# Mutating a minibinder against 5-hydroxyisourate hydrolase

The target is 5-hydroxyisourate hydrolase from Actinomycetes, an enzyme of uric acid breakdown. The site in question spans several strands and their adjoining loops, where a patch of leucines is bordered by polar and positively charged side chains.

Target sequence: MTDSLVDSPRLAAIAGPTTSLTTHILDLALGRPAVGVEIRLERHDPPDWSLVCTGVTGSDGRITTWSAPVGPGTYRLVADSGAYFEATSRPTFYPEITIQIRLESLPHYHVPILLSPYSYSTYLGS

Starting binder, 87 residues: GLLRRFRMIIRIYRAEVDDLENPVLIKEIEVDNESYFKEIIKDLKHIFGNDSDTSEFEADADDSFWGKPDGDPNAPYKFKLQYENLN

Backbone model:
Amino acid sequence: MTDSLVDSPRLAAIAGPTTSLTTHILDLALGRPAVGVEIRLERHDPPDWSLVCTGVTGSDGRITTWSAPVGPGTYRLVADSGAYFEATSRPTFYPEITIQIRLESLPHYHVPILLSPYSYSTYLGS
Amino acid sequence: GLLRRFRMIIRIYRAEVDDLENPVLIKEIEVDNESYFKEIIKDLKHIFGNDSDTSEFEADADDSFWGKPDGDPNAPYKFKLQYENLN
């Protein structure tokens, strides 16, 4: 009786539930998408945070696909707002922005970020 | 006719809920692309229009509308979004 499947502690994670997580960043000072913003996606694995992957906003200011699976759990998006504003020689109050979110049973979560040098807003989109 | 470029300004005002006739301008956003304008307005409407009283905004005359801060139906302020063609 030969098991053709590889006995991996990661098999459940490969076959387990996934959810779609998307974001976009709009630069409200320039009235346009914030292009080239690096975002770290980290998962809360108490007591620590583990890097899941890194994404970069495209020409439309969006990250729609991450290079690793995303499933239920507590995550944070850590956006490098400092480097973004520095690239256009603008000061900012935010060297980075951290948004902690809870991914649960929905198949899709969208997390927009409205970004200015000295303020930002976010909400659960669709 | 001249070639017309898309050029809009979005103004965000704040007013006390009992004194809506005296709004204070808090932000202006210039937008030179129609698609970006639509995305920004959509996001701003979500932030300001998620009012537990059922409506996202109370329309005002012309090109403006009111809303409350997201998640706080008892906020002492409302926000007014107004936009204007700059061409």

The binder's first helix lies across target Leu26, Leu28 and Leu114, reaching target Arg32 and Pro33 at one end and Tyr123 at the other. Its second strand runs past target Leu28.

All structures and binding effects described here come from computation, not measurement. Each variant is built on and compared with the working design, the best one so far. Mutations always refer to the binder.

## E30Q/Y36H/I40D/I47V

Binder Glu30 grazes target Leu30 and Gly31. Along the helix, Tyr36 rests on target Arg32 and Pro33, Ile40 on target Leu26, Leu28 and Gly31, and Ile47 on target Leu114, Ser121 and Tyr123.

The prediction flags a large affinity loss, and no reliable pose emerges. Pressing a charged aspartate against leucines is a likely cost, although the other mutations may contribute.

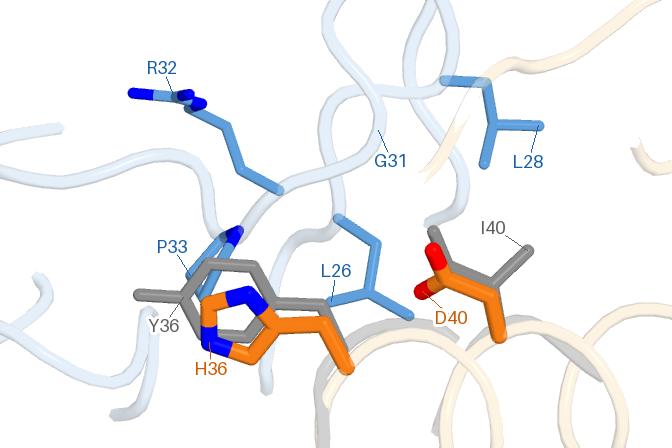
I40D and Y36H overlaid on the earlier pose near target Leu26, Leu28, Arg32 and Pro33, with old side chains gray, new ones orange and target residues blue. Here and below, any dashes link polar atoms that lie close in one sampled model; only those that persist from model to model count as bonds in the text.

## Y36W/K68S

Binder Tyr36 lies against target Arg32 and Pro33, while Lys68, in a binder loop, has no lasting contact.

Once Y36W/K68S is in the sequence, predicted affinity is much higher, and this becomes the working design. Trp36 keeps the same partners, and Ser68 stays off the target. The larger indole ring probably covers the proline ring and arginine side chain more fully, though the two mutations are not tested separately.

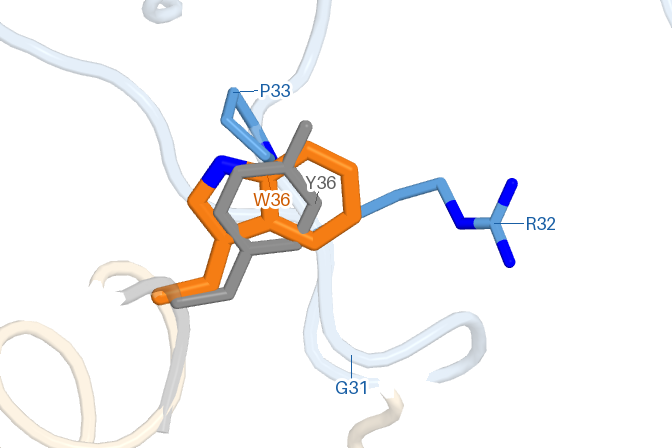
Y36W beside target Gly31, Arg32 and Pro33.

## K27R/E39I/I40H/K42W

On the binder's strand, Lys27 touches target Leu28 and hydrogen-bonds to target Ser116. On its helix, Glu39 forms a salt bridge with target Arg62, Ile40 meets the leucine patch, and Lys42 brushes target Tyr123.

The computed call on binding is strongly unfavorable, with no dependable placement. Isoleucine cannot maintain the salt bridge, and a polar histidine ring may fit the leucines poorly.

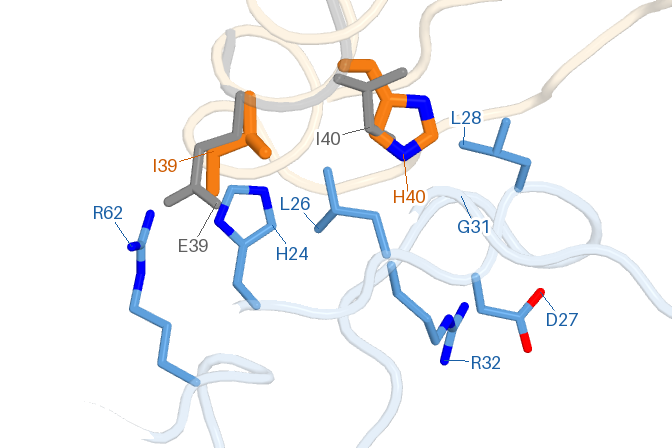
I40H and E39I overlaid on the earlier pose near target Leu26, Leu28 and Arg62.

## E28M/I29L/W36Y/H46K

Binder Glu28 has no steady partner, Ile29 contacts target Leu28, and Trp36 covers target Arg32 and Pro33. Binder His46 both touches and hydrogen-bonds to target Tyr123.

Against the working design, the predicted outcome is a large loss, and the pose is uncertain. Restoring tyrosine plausibly gives up tryptophan's broader coverage, while lysine lacks histidine's ring to set against target Tyr123.

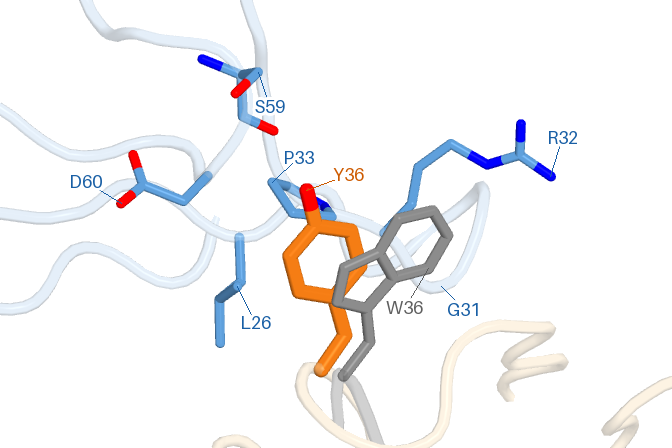
W36Y overlaid on the earlier pose beside target Arg32 and Pro33.

## I29H/I40V

Binder Ile29 and Ile40 converge on target Leu28 from strand and helix, and Ile40 also reaches target Leu26 and Gly31.

This variant sharply reduces modelled binding and yields no trustworthy complex. Making one side chain polar and shortening the other probably weakens a shared hydrophobic cluster.

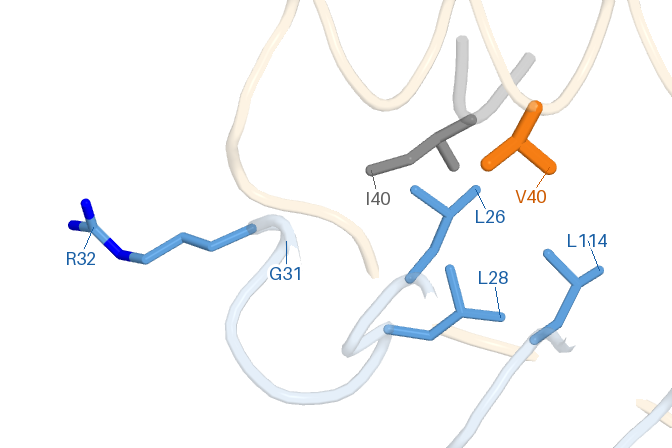
I40V among target Leu26, Leu28 and Gly31.

## K27E/I29N

Binder Lys27 and Ile29 both lean on target Leu28, with the lysine also bonding to target Ser116.

The pair is flagged for a steep predicted drop in affinity. The binder cannot be placed reliably, but both replacements offer less nonpolar surface to the leucine, and the charge reversal may disturb the serine contact.

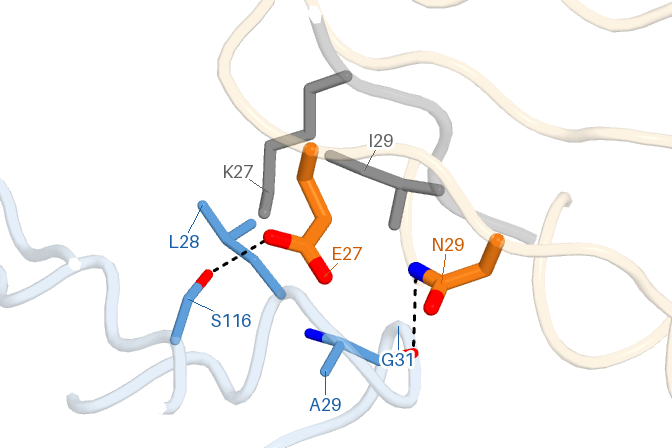
K27E and I29N near target Leu28 and Ser116.

## I29V/E39A

Binder Ile29 sits against target Leu28, and binder Glu39 pairs with target Arg62.

With both shortened, affinity is expected to be much lower, and the binding geometry is unresolved. Valine removes only one carbon, whereas alanine eliminates the charge pair. The latter looks more costly, but either could matter.

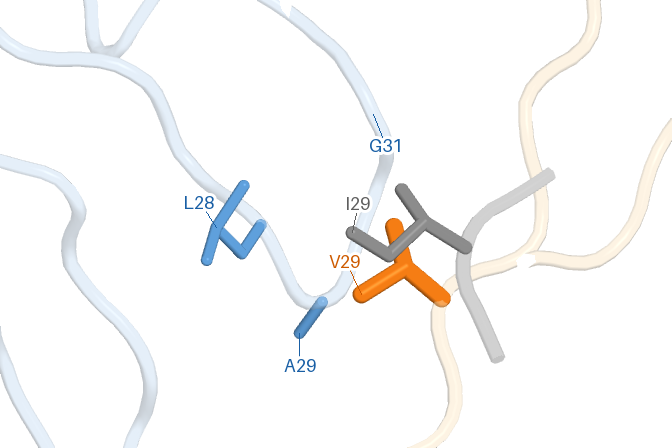
I29V beside target Leu28, Ala29 and Gly31.

## E39M/D43N/I47V

Binder Glu39 pairs with target Arg62. Binder Asp43 hydrogen-bonds to target His24 and Tyr123 and touches target Leu114, while binder Ile47 meets target Ser121 and Tyr123.

The predicted effect on binding is highly unfavorable, without a credible pose. Methionine forfeits the salt bridge, asparagine alters the hydrogen-bonding pattern and valine has less reach, so several helix contacts may weaken together.

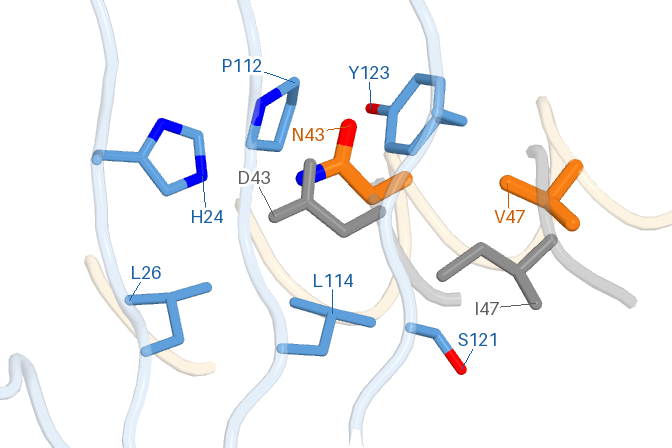
D43N and I47V overlaid on the earlier pose near target His24, Leu114, Ser121 and Tyr123.

## K27E/E30V/D43E

Binder Lys27 engages target Leu28 and Ser116, Glu30 skims target Leu30 and Gly31, and Asp43 bonds to target His24 and Tyr123.

The computed result, compared with the working design, is a heavy loss, and no pose is well supported. D43E preserves charge but adds length, which may crowd the interface. The charge reversal at binder position 27 is another suspect.

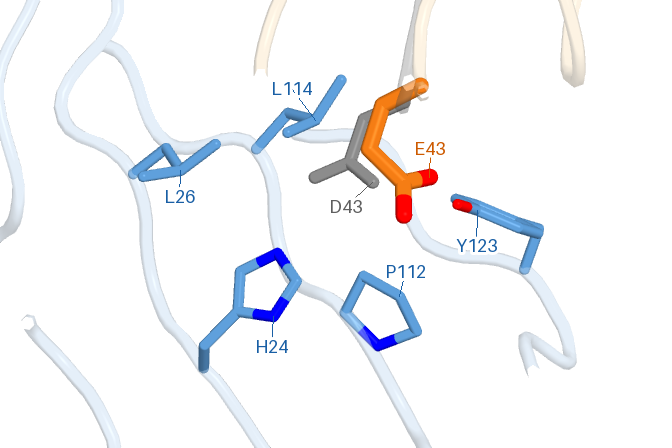
D43E overlaid on the earlier pose near target His24, Leu114 and Tyr123.

## E30L/E39Q/K42R

Binder Glu30 lightly touches target Leu30 and Gly31, as binder Lys42 does target Tyr123. Binder Glu39 holds the salt bridge to target Arg62.

These mutations greatly reduce predicted binding and leave the pose in doubt. Glutamine has nearly glutamate's shape without its charge, and the other two positions are peripheral, which suggests that the charge at binder position 39 matters.

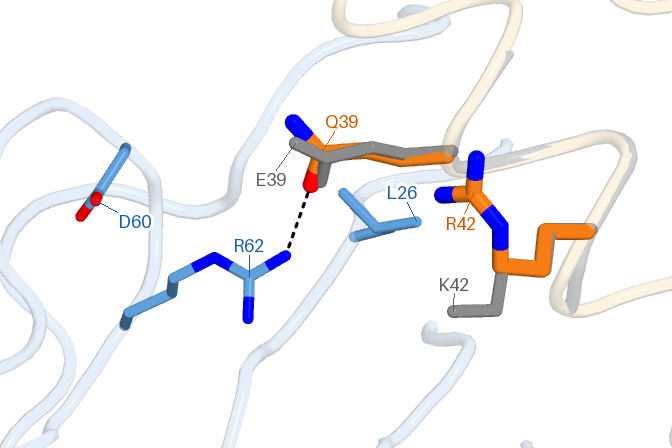
E39Q and K42R near target Leu26, Asp60 and Arg62.

## D43S/H46E/I47L

Binder Asp43, His46 and Ile47 surround target Tyr123. The aspartate also contacts target His24 and Leu114, and the isoleucine target Ser121.

The prediction flags an affinity gain, and all three mutations enter the working design. Ser43 makes a backbone-mediated hydrogen bond with target Tyr123. Glu46 lies against that tyrosine and hydrogen-bonds to both it and target Ser126. Leu47 keeps isoleucine's partners, and binder Glu39 now touches target His24.

Serine may spare the cost of stripping water from a charge beside the leucine patch, while glutamate reaches an additional polar partner. Their individual contributions remain unknown.

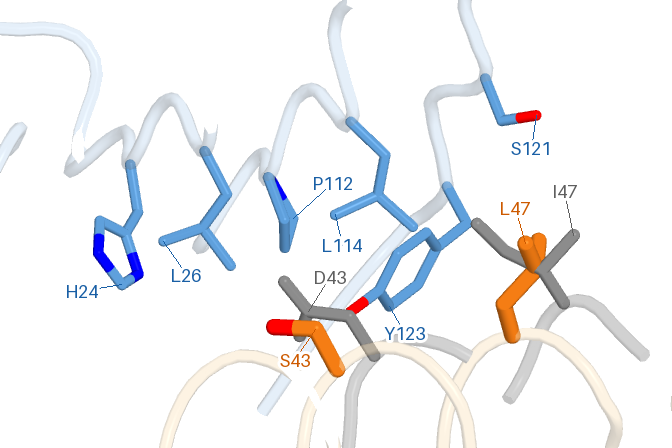
D43S and I47L near target His24, Leu114, Ser121 and Tyr123.

## E39D/K45V/F48Y/F57I

Binder Glu39 contacts target His24 and Arg62. Lys45 and Phe48 in the binder's helix, and Phe57 in a loop, have no persistent target contact.

Relative to the working design, the modelled outcome is a gain, and all four are carried forward. Asp39 retains the histidine contact and salt bridge, Tyr48 just reaches target Ser121, and Val45 and Ile57 remain off the interface. Binder Ile40 loses its packing with target Leu28, as does binder Leu47 with target Ser121.

The contacts do not readily explain the gain. A shorter acid might sacrifice less flexibility on binding, or the other mutations might adjust the binder's fold.

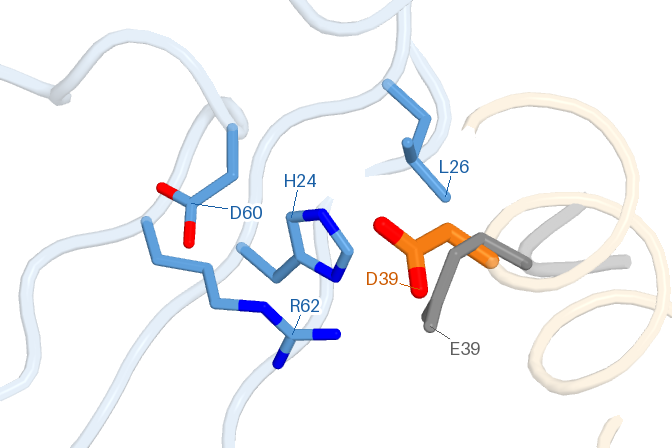
E39D beside target His24 and Arg62.

## V31T/D32N/E46K/L47Q

Binder Val31 rests on target Gly31, and Asp32 now only grazes target Arg32. Binder Glu46 bonds to target Tyr123 and Ser126, with Leu47 against the same tyrosine.

With these substitutions, computed affinity is far lower. Thr31 adds a hydrogen bond to the backbone of target Gly31, Gln47 bonds to target Ser121 and touches target Leu114, and binder Ser43 settles against target Tyr123. However, Asn32 has no steady partner, and Lys46 keeps its packing but loses glutamate's hydrogen bonds. The new bonds may do little more than replace bonds to water.

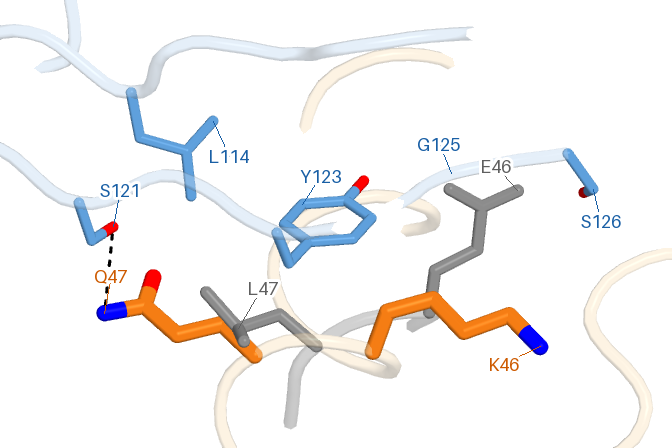
E46K and L47Q near target Leu114, Ser121, Tyr123 and Ser126.

## I40Y/S43I/E46W/L47E

Binder Ile40 contacts target Leu26 and Gly31. Binder Ser43, Glu46 and Leu47 gather around target Tyr123, with the glutamate also reaching target Ser126.

The prediction judges this set strongly unfavorable and finds no convincing pose. Three bulkier side chains probably keep the helix from seating, while L47E puts a charge at a nonpolar contact.

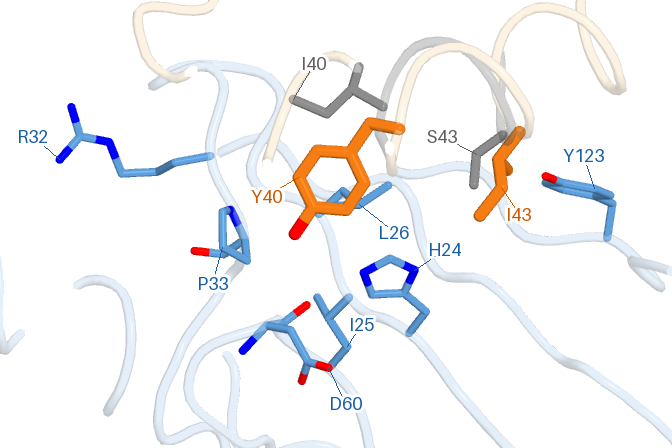
I40Y and S43I overlaid on the earlier pose near target His24, Leu26 and Tyr123.

## W36D/S43D/E46H/E58V

Binder Trp36 covers target Arg32 and Pro33, Ser43 and Glu46 bond to target Tyr123, and loop residue Glu58 has no regular partner.

Compared with the working design, predicted binding suffers a large loss. Asp36 still touches tryptophan's partners but forms no salt bridge. Asp43 bonds to target Tyr123 and presses on target Leu26 and Leu114, the latter now also touched by binder Leu47. His46 retains only packing against the tyrosine, and Val58 stays clear. Lost aromatic surface, lost hydrogen bonds and a charge beside leucines could all contribute.

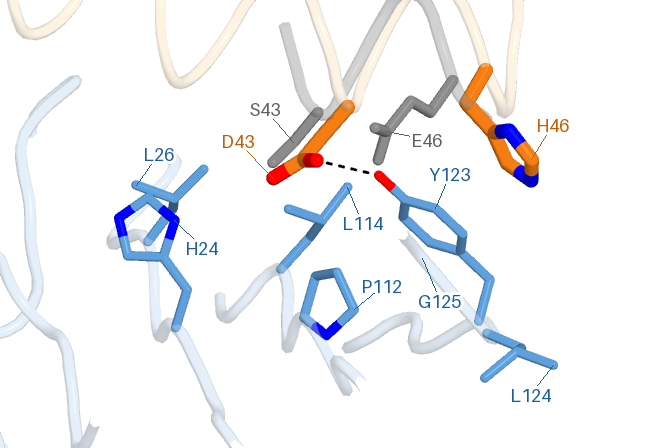
S43D and E46H near target Leu26, Leu114 and Tyr123.

## L2Q/V31E/W36D/S43E

Binder Leu2 makes no steady contact, Val31 meets target Gly31, Trp36 lies on target Arg32 and Pro33, and Ser43 bonds to target Tyr123.

The flag here is a large predicted affinity loss, with no reliable placement. Although the site carries arginines, acids at these three close contacts probably cost more in dehydration and packing than they recover through attraction.

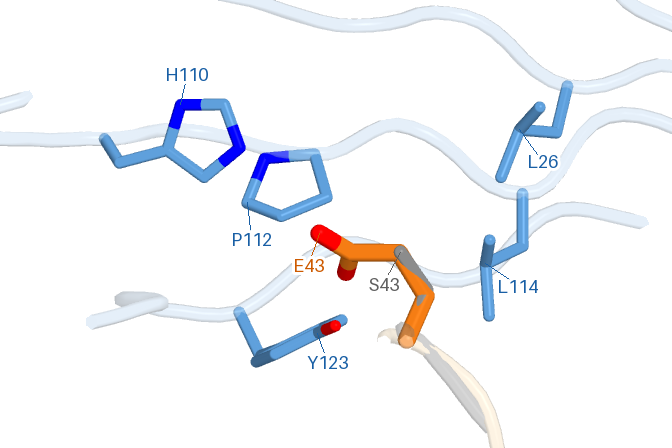
S43E overlaid on the earlier pose near target Pro112, Leu114 and Tyr123.

## K27I/S43M

Binder Lys27 contacts target Leu28 and Ser116, and binder Ser43 has its backbone-mediated bond with target Tyr123.

Once both are replaced, expected affinity is much lower. Met43 keeps that bond and touches target His24, Leu26, Pro112, Leu114 and Tyr123, while Ile27 loses both of lysine's partners. Additional contacts evidently do not guarantee a better prediction: methionine may crowd the site, or losing the strand contact may outweigh any benefit.

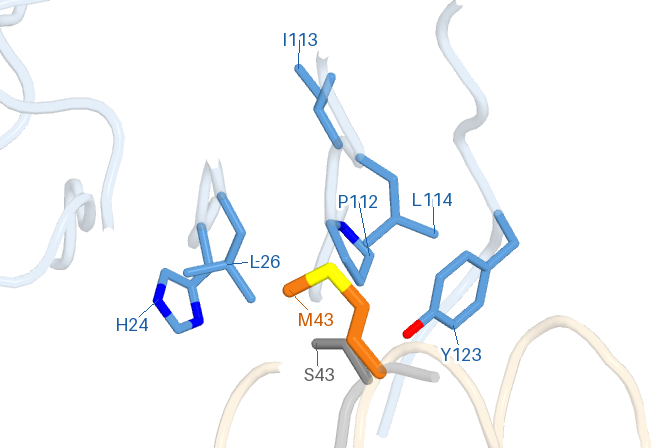
S43M among target His24, Leu26, Pro112, Leu114 and Tyr123.

## I40V/L44H/E46M/L47V

Binder Ile40 meets target Leu26 and Gly31, Leu44 brushes target Leu28 and Leu114, Glu46 bonds to target Tyr123 and Ser126, and Leu47 leans on that tyrosine.

The computed verdict is strongly unfavorable, and the pose is uncertain. The valines probably thin the hydrophobic face, histidine brings polarity toward leucines, and methionine cannot reproduce glutamate's hydrogen bonds.

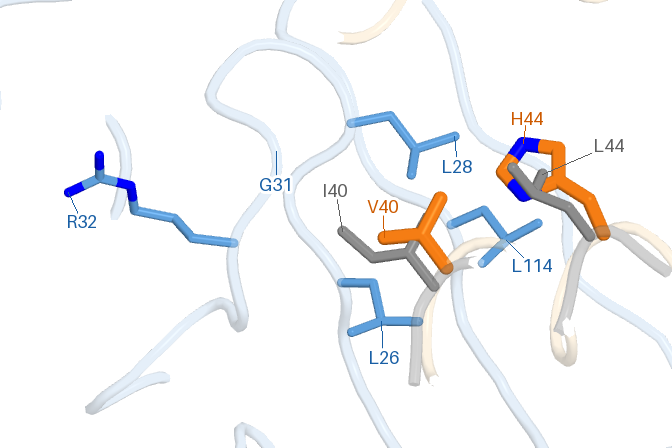
I40V and L44H overlaid on the earlier pose near target Leu26, Leu28 and Leu114.

## The final design and what the target wants

The best design overall carries Y36W/E39D/D43S/K45V/H46E/I47L/F48Y/F57I/K68S. It is predicted to bind far better than the starting binder, with a confidently modelled interface.

Final sequence: GLLRRFRMIIRIYRAEVDDLENPVLIKEIEVDNESWFKDIIKSLVELYGNDSDTSEIEADADDSFWGSPDGDPNAPYKFKLQYENLN

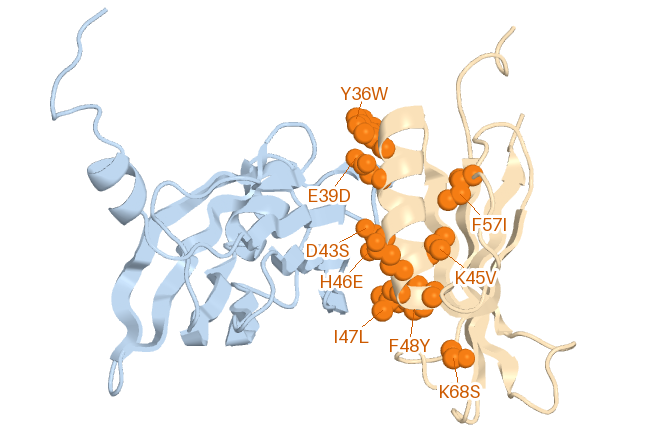
The final complex, with the target pale blue, the binder pale orange and side chains that differ from the start as orange spheres.

The predictions favor a helix with a hydrophobic center and precisely placed acids. A broad aromatic, Trp36, covers target Arg32 and Pro33, while Ile40 meets target Leu26 and Gly31. An acid at binder position 39, aspartate in the best design, pairs with target Arg62. Around target Tyr123, the preferred binder combination is a small, neutral Ser43, a nonpolar Leu47, and Glu46, which also reaches target Ser126.

On the binder's strand, they favor keeping Lys27 for target Leu28 and Ser116, Ile29 for target Leu28, and Val31 for target Gly31.

Predicted binding falls in every variant that neutralizes binder position 39, replaces Lys27, Ile29 or Ile40, gives up Trp36 or Glu46, or enlarges position 43. These are the changes to avoid, bearing in mind that each is tested only alongside other mutations.